# Tuning a nanobody against thioredoxin

The target is thioredoxin from Ruminiclostridium sufflavum.

Target sequence: MPVRITENNFKQEILQSRIPVLVEFFTDGCVTCKKFSPLLAEIEEEFKGRVRVYKINANINEKLVAEYTILSAPSLLFFSSGKEIERKTGIYAKEQIAETLNKILEESK

Starting nanobody: QVQLVESGGGLVQAGGSLRLSCAASRRTLSDYHVAWFRQAPGKEREFVAKIFKSKDIVTYGDSVKGRFTISRDKGKNTVYLQMDSLKPEDTAVYYCAAAKGFFFFDEDEEENYWGQGTQVTVSS

Predicted structure:
Amino acid sequence: MPVRITENNFKQEILQSRIPVLVEFFTDGCVTCKKFSPLLAEIEEEFKGRVRVYKINANINEKLVAEYTILSAPSLLFFSSGKEIERKTGIYAKEQIAETLNKILEESK
Amino acid sequence: QVQLVESGGGLVQAGGSLRLSCAASRRTLSDYHVAWFRQAPGKEREFVAKIFKSKDIVTYGDSVKGRFTISRDKGKNTVYLQMDSLKPEDTAVYYCAAAKGFFFFDEDEEENYWGQGTQVTVSS
Repeated sequence: MPVRITENNFKQEILQSRIPVLVEFFTDGCVTCKKFSPLLAEIEEEFKGRVRVYKINANINEKLVAEYTILSAPSLLFFSSGKEIERKTGIYAKEQIAETLNKILEESK
Repeated sequence: QVQLVESGGGLVQAGGSLRLSCAASRRTLSDYHVAWFRQAPGKEREFVAKIFKSKDIVTYGDSVKGRFTISRDKGKNTVYLQMDSLKPEDTAVYYCAAAKGFFFFDEDEEENYWGQGTQVTVSS
């Protein structure tokens, strides 16, 4: 299950990560986010050691929501080398997310 | 139940300024996240600016950053959008929205309110 992070460890866990990071912004009332959670856990296991997968609760991390202009949940942000390089909002199949992660891993060689 | 009324729209020449107001009745806006959106003819609604119900946190759409400023006056129960250095591409109907939940387009949130909109026209 992806670990929840906050404003307090965002820099360390995401911006300073030596491997790519996938981050989901979610809210407490988001039904779609709850349905998506098992898919995200499967992605975390598939990419263990190659990609870090985290969740951020938008309800209690307003500075990050503002900084990254998060307008909806779920929002998936893809980070590499301390930068957001891609974003997906709404519903995606596990295979679409994995394809994006594989492209990112290939380009980070 | 919140009723939102926008005002301050109008016709202005490029390079000019306008100040939009979003006033609320019956409820205190400081308990809500408040945002401005705009829609030009034939285009989808675009995010302009948001002020969070937490203090002093604001965010802006890329196309207006540095030119527009959102602010809140608790004493007047009003949120403002100061629009400076206006361009013809800023021409749109501007909508004020208030939400207790974090996002304004989530159909599962029962406390999302929208104003009727105010026209801003920027002539070249």

All structures and binding effects here are computed rather than measured, and may be mistaken.

## Trial 1

Binder I57, in CDR2, rests against target E62. Does mutating I to L at position 57 compromise binding relative to the parent sequence, the best design so far?

Prediction: No, it improves it, and the mutation is kept. L57 reaches target K63 as well as E62, although binder S54 loses its hydrogen bond to E62 and binder F102 leaves target N59. Leucine branches farther from the backbone, which may suit this helix surface.

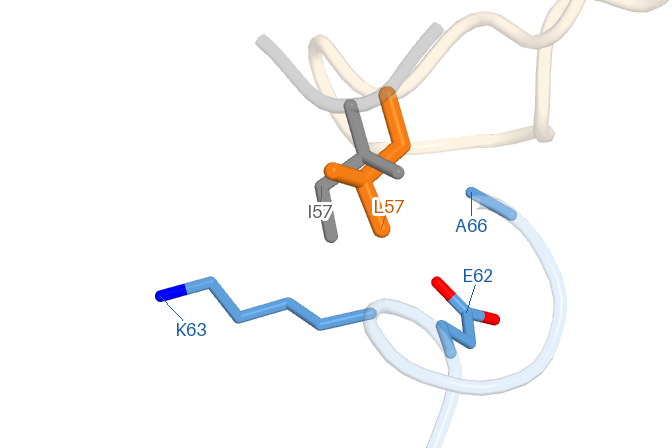
I to L at position 57 near target E62, K63 and A66, with the old side chain gray, the new one orange and target residues blue. The close-ups each come from a single predicted structure, whose polar contacts are dashed; the text counts only contacts that most of the models share.

## Trial 2

Binder F103, in CDR3, contacts target T27 and the loop from I70 to A73. Would F to V at position 103 bind less well than the parent sequence?

Prediction: Yes, far less well. The nanobody can no longer be placed reliably on the target. Short, branched valine may fit this site poorly.

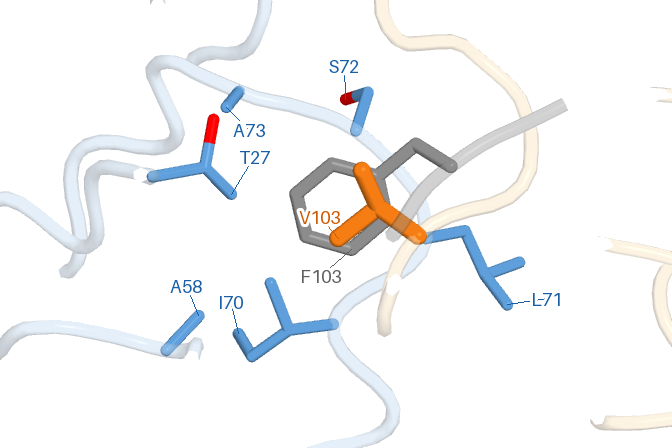
F to V at position 103, with target T27, A58 and I70 to A73.

## Trial 3

Binder F52, in CDR2, covers target E62, V65 and A66, while F103 meets the target's I70 to A73 loop. Is F to V at position 52, with F to Y at position 103, favourable for binding?

Prediction: No, strongly unfavourable. No dependable binding arrangement emerges, and this trial cannot separate the two mutations.

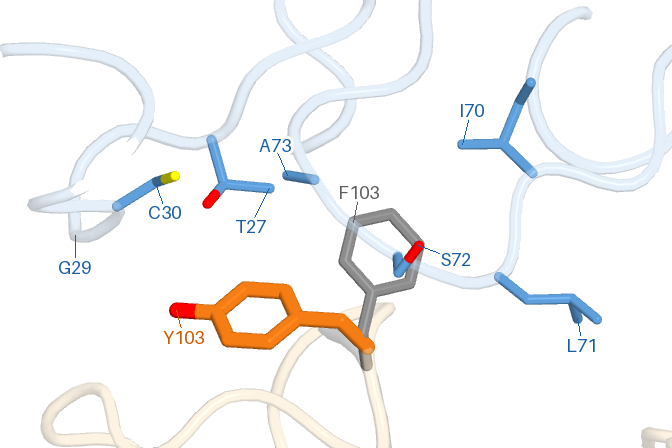
F to Y at position 103, with target T27, G29, C30 and I70 to A73.

## Trial 4

Binder F102, in CDR3, touches target T27, A58, E62 and V65. Is F to W at position 102 affinity-enhancing, affinity-reducing or neutral?

Prediction: Affinity-reducing. W102 keeps those contacts and adds target N59, so lost contact is not the explanation. The larger ring may be awkward to accommodate.

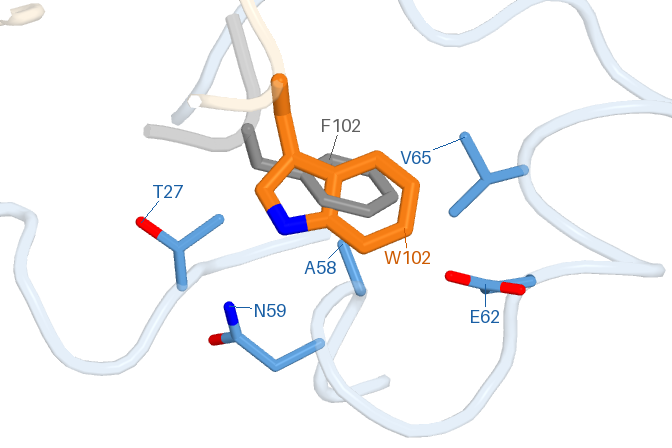
F to W at position 102, with target T27, A58, N59, E62 and V65.

## Trial 5

In CDR2, binder V58 grazes target A66. Binder T59 lies against A66 and hydrogen-bonds to its backbone and to target T69. How does V to T at position 58, with T to M at position 59, bind compared with the parent sequence?

Prediction: More tightly, and both mutations are kept. T58 still only grazes A66, while M59 trades the hydrogen bonds for contact with target V65, A66 and T69. Binder L57 gains A66, S54 regains its bond to E62, and F102 returns to N59. Flexible, nonpolar methionine plausibly suits this patch, but neither mutation is tested alone.

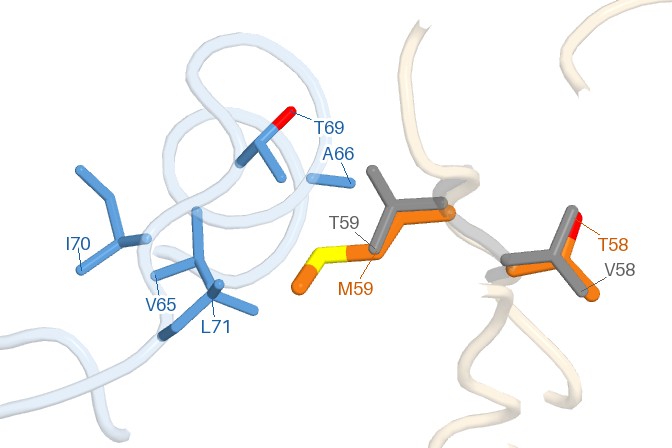
V to T at position 58 and T to M at position 59, with target V65, A66 and T69 to L71.

## Trial 6

Binder F103 still spans target T27 and I70 to A73. Does F to Q at position 103 lose or gain affinity?

Prediction: Neither, so the parent sequence stays. Q103 retains only target S72, but binder F102 shifts from target N59 and E62 onto I70, L71 and S72. The neighbouring ring appears to compensate.

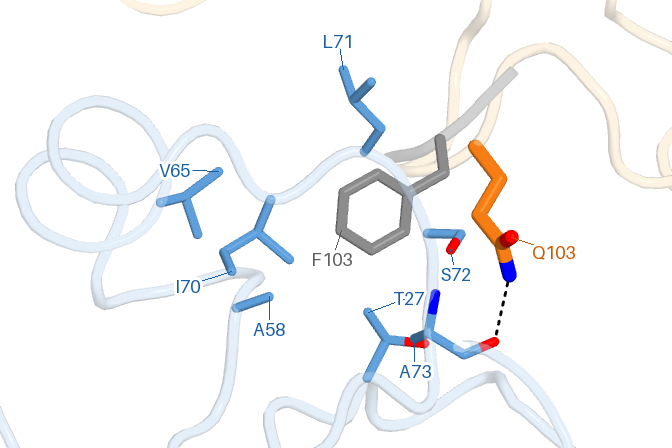
F to Q at position 103, with target T27, A58, V65 and I70 to A73.

## Trial 7

Binder F102 sits against target T27, A58, N59, E62 and V65. Does F to Y at position 102 compromise binding?

Prediction: Yes, it does. Y102 loses target N59 and V65. As with tryptophan, a larger and more polar side chain seems to fit less well.

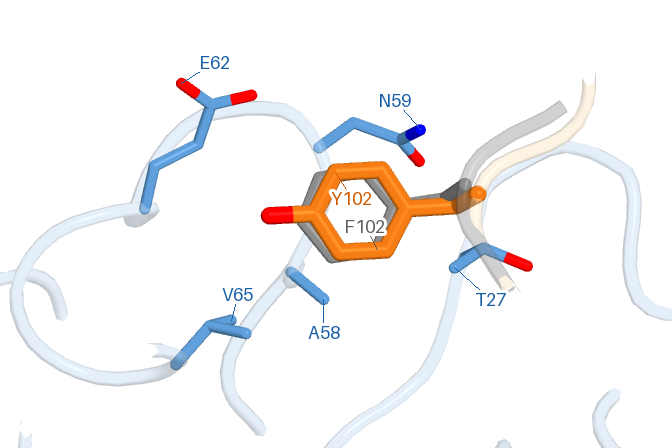
F to Y at position 102, with target T27, A58, N59, E62 and V65.

## Trial 8

Binder F52 lies across target E62, V65 and A66. Would F to I at position 52 bind less well than the parent sequence?

Prediction: Yes, much less well. I52 touches only E62. Binder framework residue F47 also loses target T69, and F102 loses N59. The broad ring probably covers the helix in a way that a smaller side chain cannot.

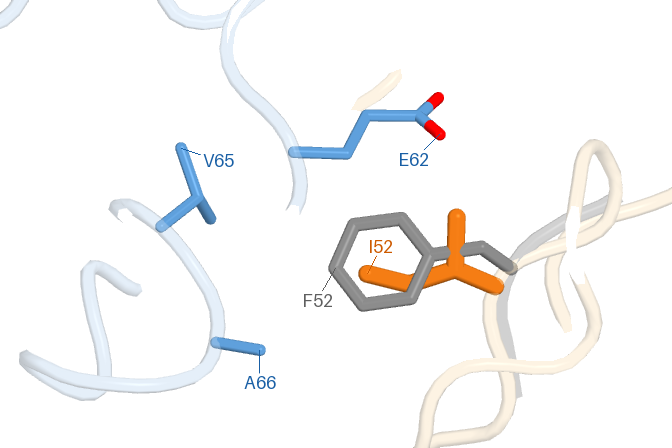
F to I at position 52, with target E62, V65 and A66.

## Trial 9

In CDR3, binder F103 contacts target T27 and I70 to A73, and binder E107 hydrogen-bonds to target T32. Is F to Y at position 103, with E to K at position 107, favourable?

Prediction: Neutral, and neither is kept. Y103 touches target S72 and hydrogen-bonds to the A73 backbone, while K107 finds no lasting partner. F102 shifts as in trial 6, perhaps compensating again. Tolerance of tyrosine here points to position 52 as the likelier problem in trial 3.

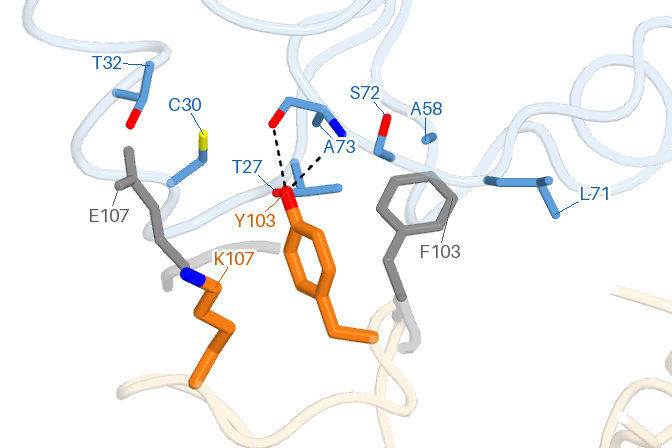
F to Y at position 103 and E to K at position 107, with target T27, C30, T32, A58 and L71 to A73.

## Trial 10

Binder F102 contacts target T27, A58, N59, E62 and V65. Is F to L at position 102 affinity-enhancing, affinity-reducing or neutral?

Prediction: Affinity-enhancing, and L102 joins the parent sequence. It touches only target A58, E62 and V65. Since both larger rings fare worse, a compact nonpolar fit seems to matter more than wide coverage.

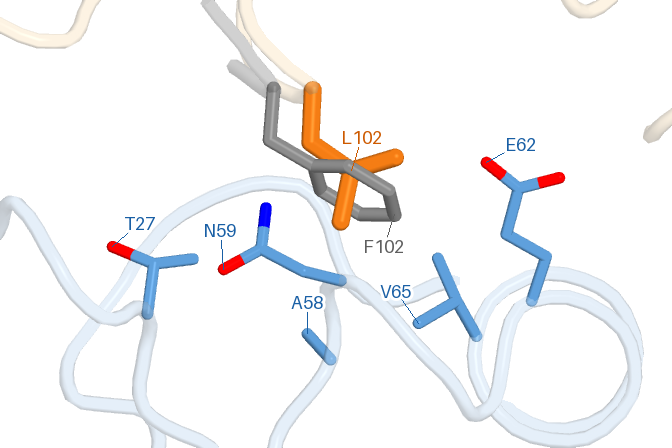
F to L at position 102, with target T27, A58, N59, E62 and V65.

## Trial 11

Binder F52 covers target E62, V65 and A66, and binder D108, in CDR3, hydrogen-bonds to the backbone of target V31. How does F to S at position 52, with D to N at position 108, bind compared with the parent sequence?

Prediction: Far more weakly. S52 only skims target E62, N108 only skims target G29, and binder L57 loses A66. Given trial 8, removing the ring is the likely main cause, though N108 may contribute.

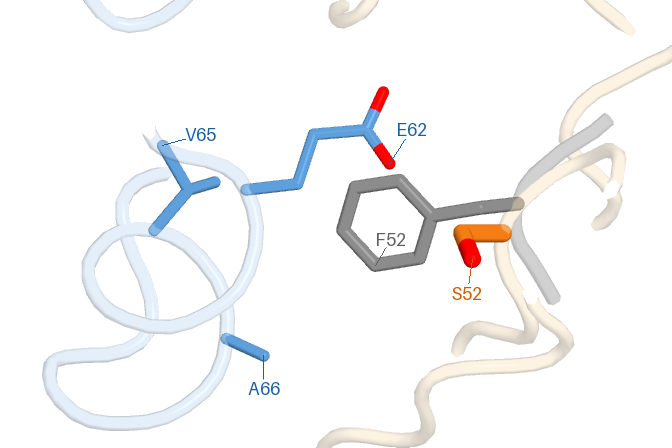
F to S at position 52, with target E62, V65 and A66.

## Trial 12

Binder K55, in CDR2, makes glancing contact with target E62. Does K to R at position 55 lose or gain affinity?

Prediction: Neither, so K55 stays. R55 lies near the likewise positive target K63, and binder D108 loses its bond to V31. Both changes apparently matter little.

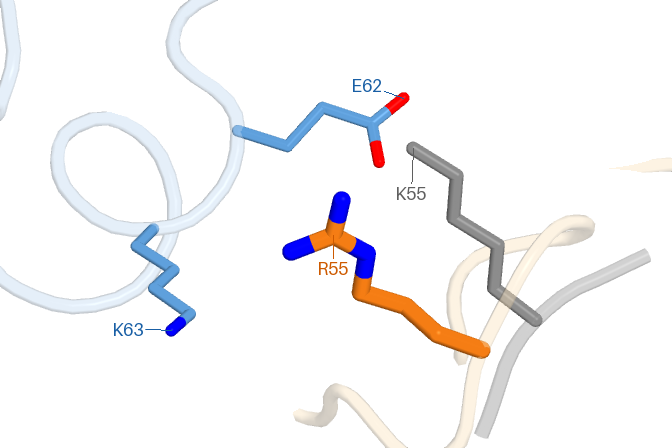
K to R at position 55, with target E62 and K63.

## Trial 13

Binder L57 touches target E62, K63 and A66. Does L to F at position 57 compromise binding?

Prediction: Yes, it does. F57 keeps E62 and K63 but loses A66. A rigid ring may follow the helix less closely than leucine.

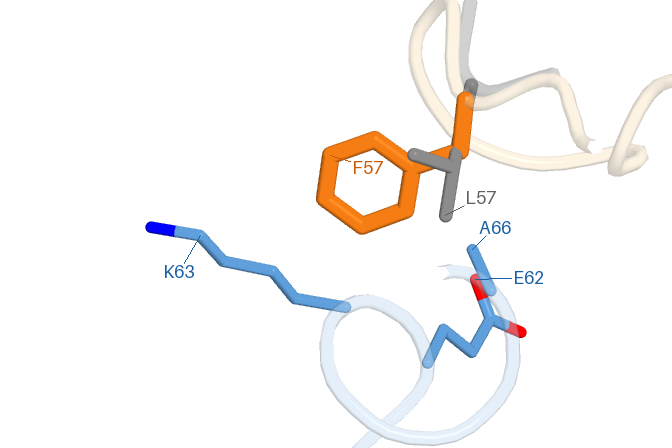
L to F at position 57, with target E62, K63 and A66.

## Trial 14

Binder L57 meets target E62, K63 and A66, and binder L102 meets target A58, E62 and V65. Would L to I at position 57, with L to Y at position 102, bind less well than the parent sequence?

Prediction: Yes, far less well. I57 retains only E62, while Y102 loses it. Each residue fares worse than an alternative in earlier trials, so both probably contribute.

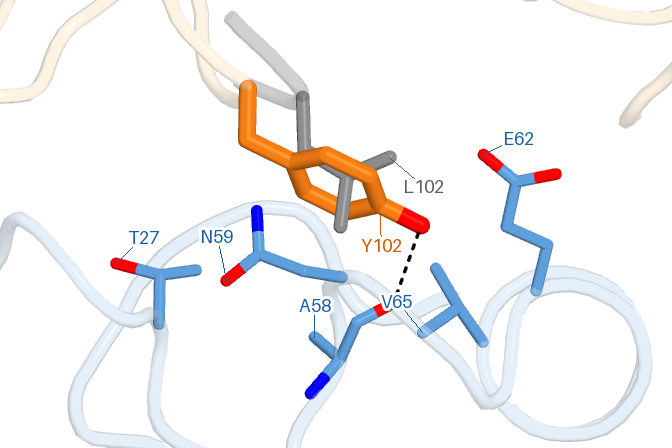
L to Y at position 102, with target T27, A58, N59, E62 and V65.

## Trial 15

Binder M59 rests on target A66 and T69, and binder F103 on target T27 and I70 to A73. Is M to T at position 59, with F to V at position 103, favourable?

Prediction: No, strongly unfavourable. T59 bonds to the A66 backbone but loses T69, and V103 loses A73. Binder F104 and F105 gain backbone hydrogen bonds with target L71, and binder D106 bonds to target T27, yet these do not rescue the design. Trial 2 implicates valine, though threonine may add to the loss.

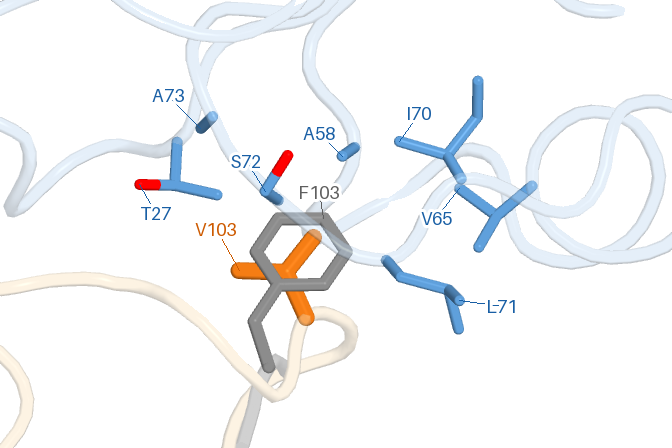
F to V at position 103, with target T27, A58, V65 and I70 to A73.

## Trial 16

Binder M59 contacts target A66 and T69. Is M to F at position 59 affinity-enhancing, affinity-reducing or neutral?

Prediction: Strongly affinity-reducing. F59 keeps both contacts and adds target L71, while binder D108 loses its bond to V31. The contacts do not explain so large a drop; the ring may be too bulky or stiff.

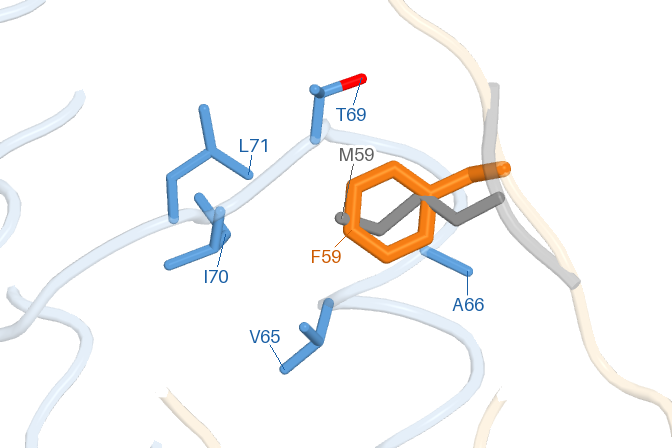
M to F at position 59, with target V65, A66 and T69 to L71.

## Trial 17

Binder D108 hydrogen-bonds to the backbone of target V31. How does D to E at position 108 bind compared with the parent sequence?

Prediction: About equally, so D108 stays. E108 makes no persistent target contact, suggesting, like trial 12, that this bond is dispensable.

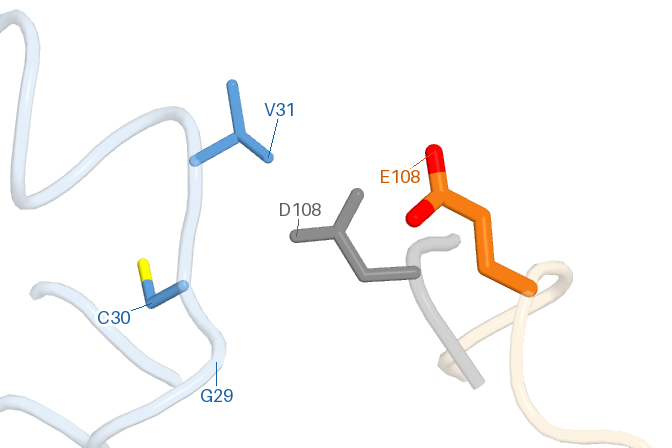
D to E at position 108, with target G29, C30 and V31.

## What this target wants

The best design, from trial 10, carries L57, T58, M59 and L102. It is predicted to bind far better than the starting nanobody, with a confidently modelled interface.

Final sequence: QVQLVESGGGLVQAGGSLRLSCAASRRTLSDYHVAWFRQAPGKEREFVAKIFKSKDLTMYGDSVKGRFTISRDKGKNTVYLQMDSLKPEDTAVYYCAAAKGLFFFDEDEEENYWGQGTQVTVSS

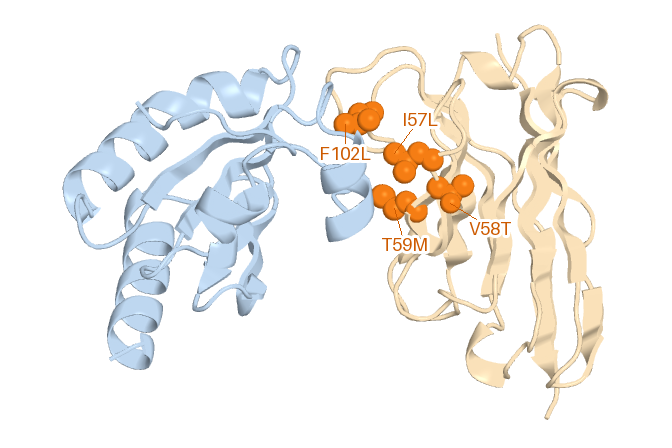
The final complex, with the target pale blue, the binder pale orange and side chains that differ from the start as orange spheres.

The predictions favor nonpolar side chains of well-matched shape against the target helix from E62 to A66. On the binder, that means phenylalanine at 52, leucine at 57 and 102, and methionine at 59, introduced alongside T58. Binder F47, never mutated, and F103 cover the adjoining target loop from T69 to A73. Position 103 also tolerates glutamine, or tyrosine paired with K107, at least while F102 is there to compensate.

They disfavor smaller residues at binder position 52, valine at 103, isoleucine at 57, phenylalanine at 57 or 59, and aromatic rings at 102, especially tyrosine and tryptophan. Conservative charged swaps at 55 and 108 make little predicted difference, and extra contacts or hydrogen bonds do not appear to make up for a poor fit.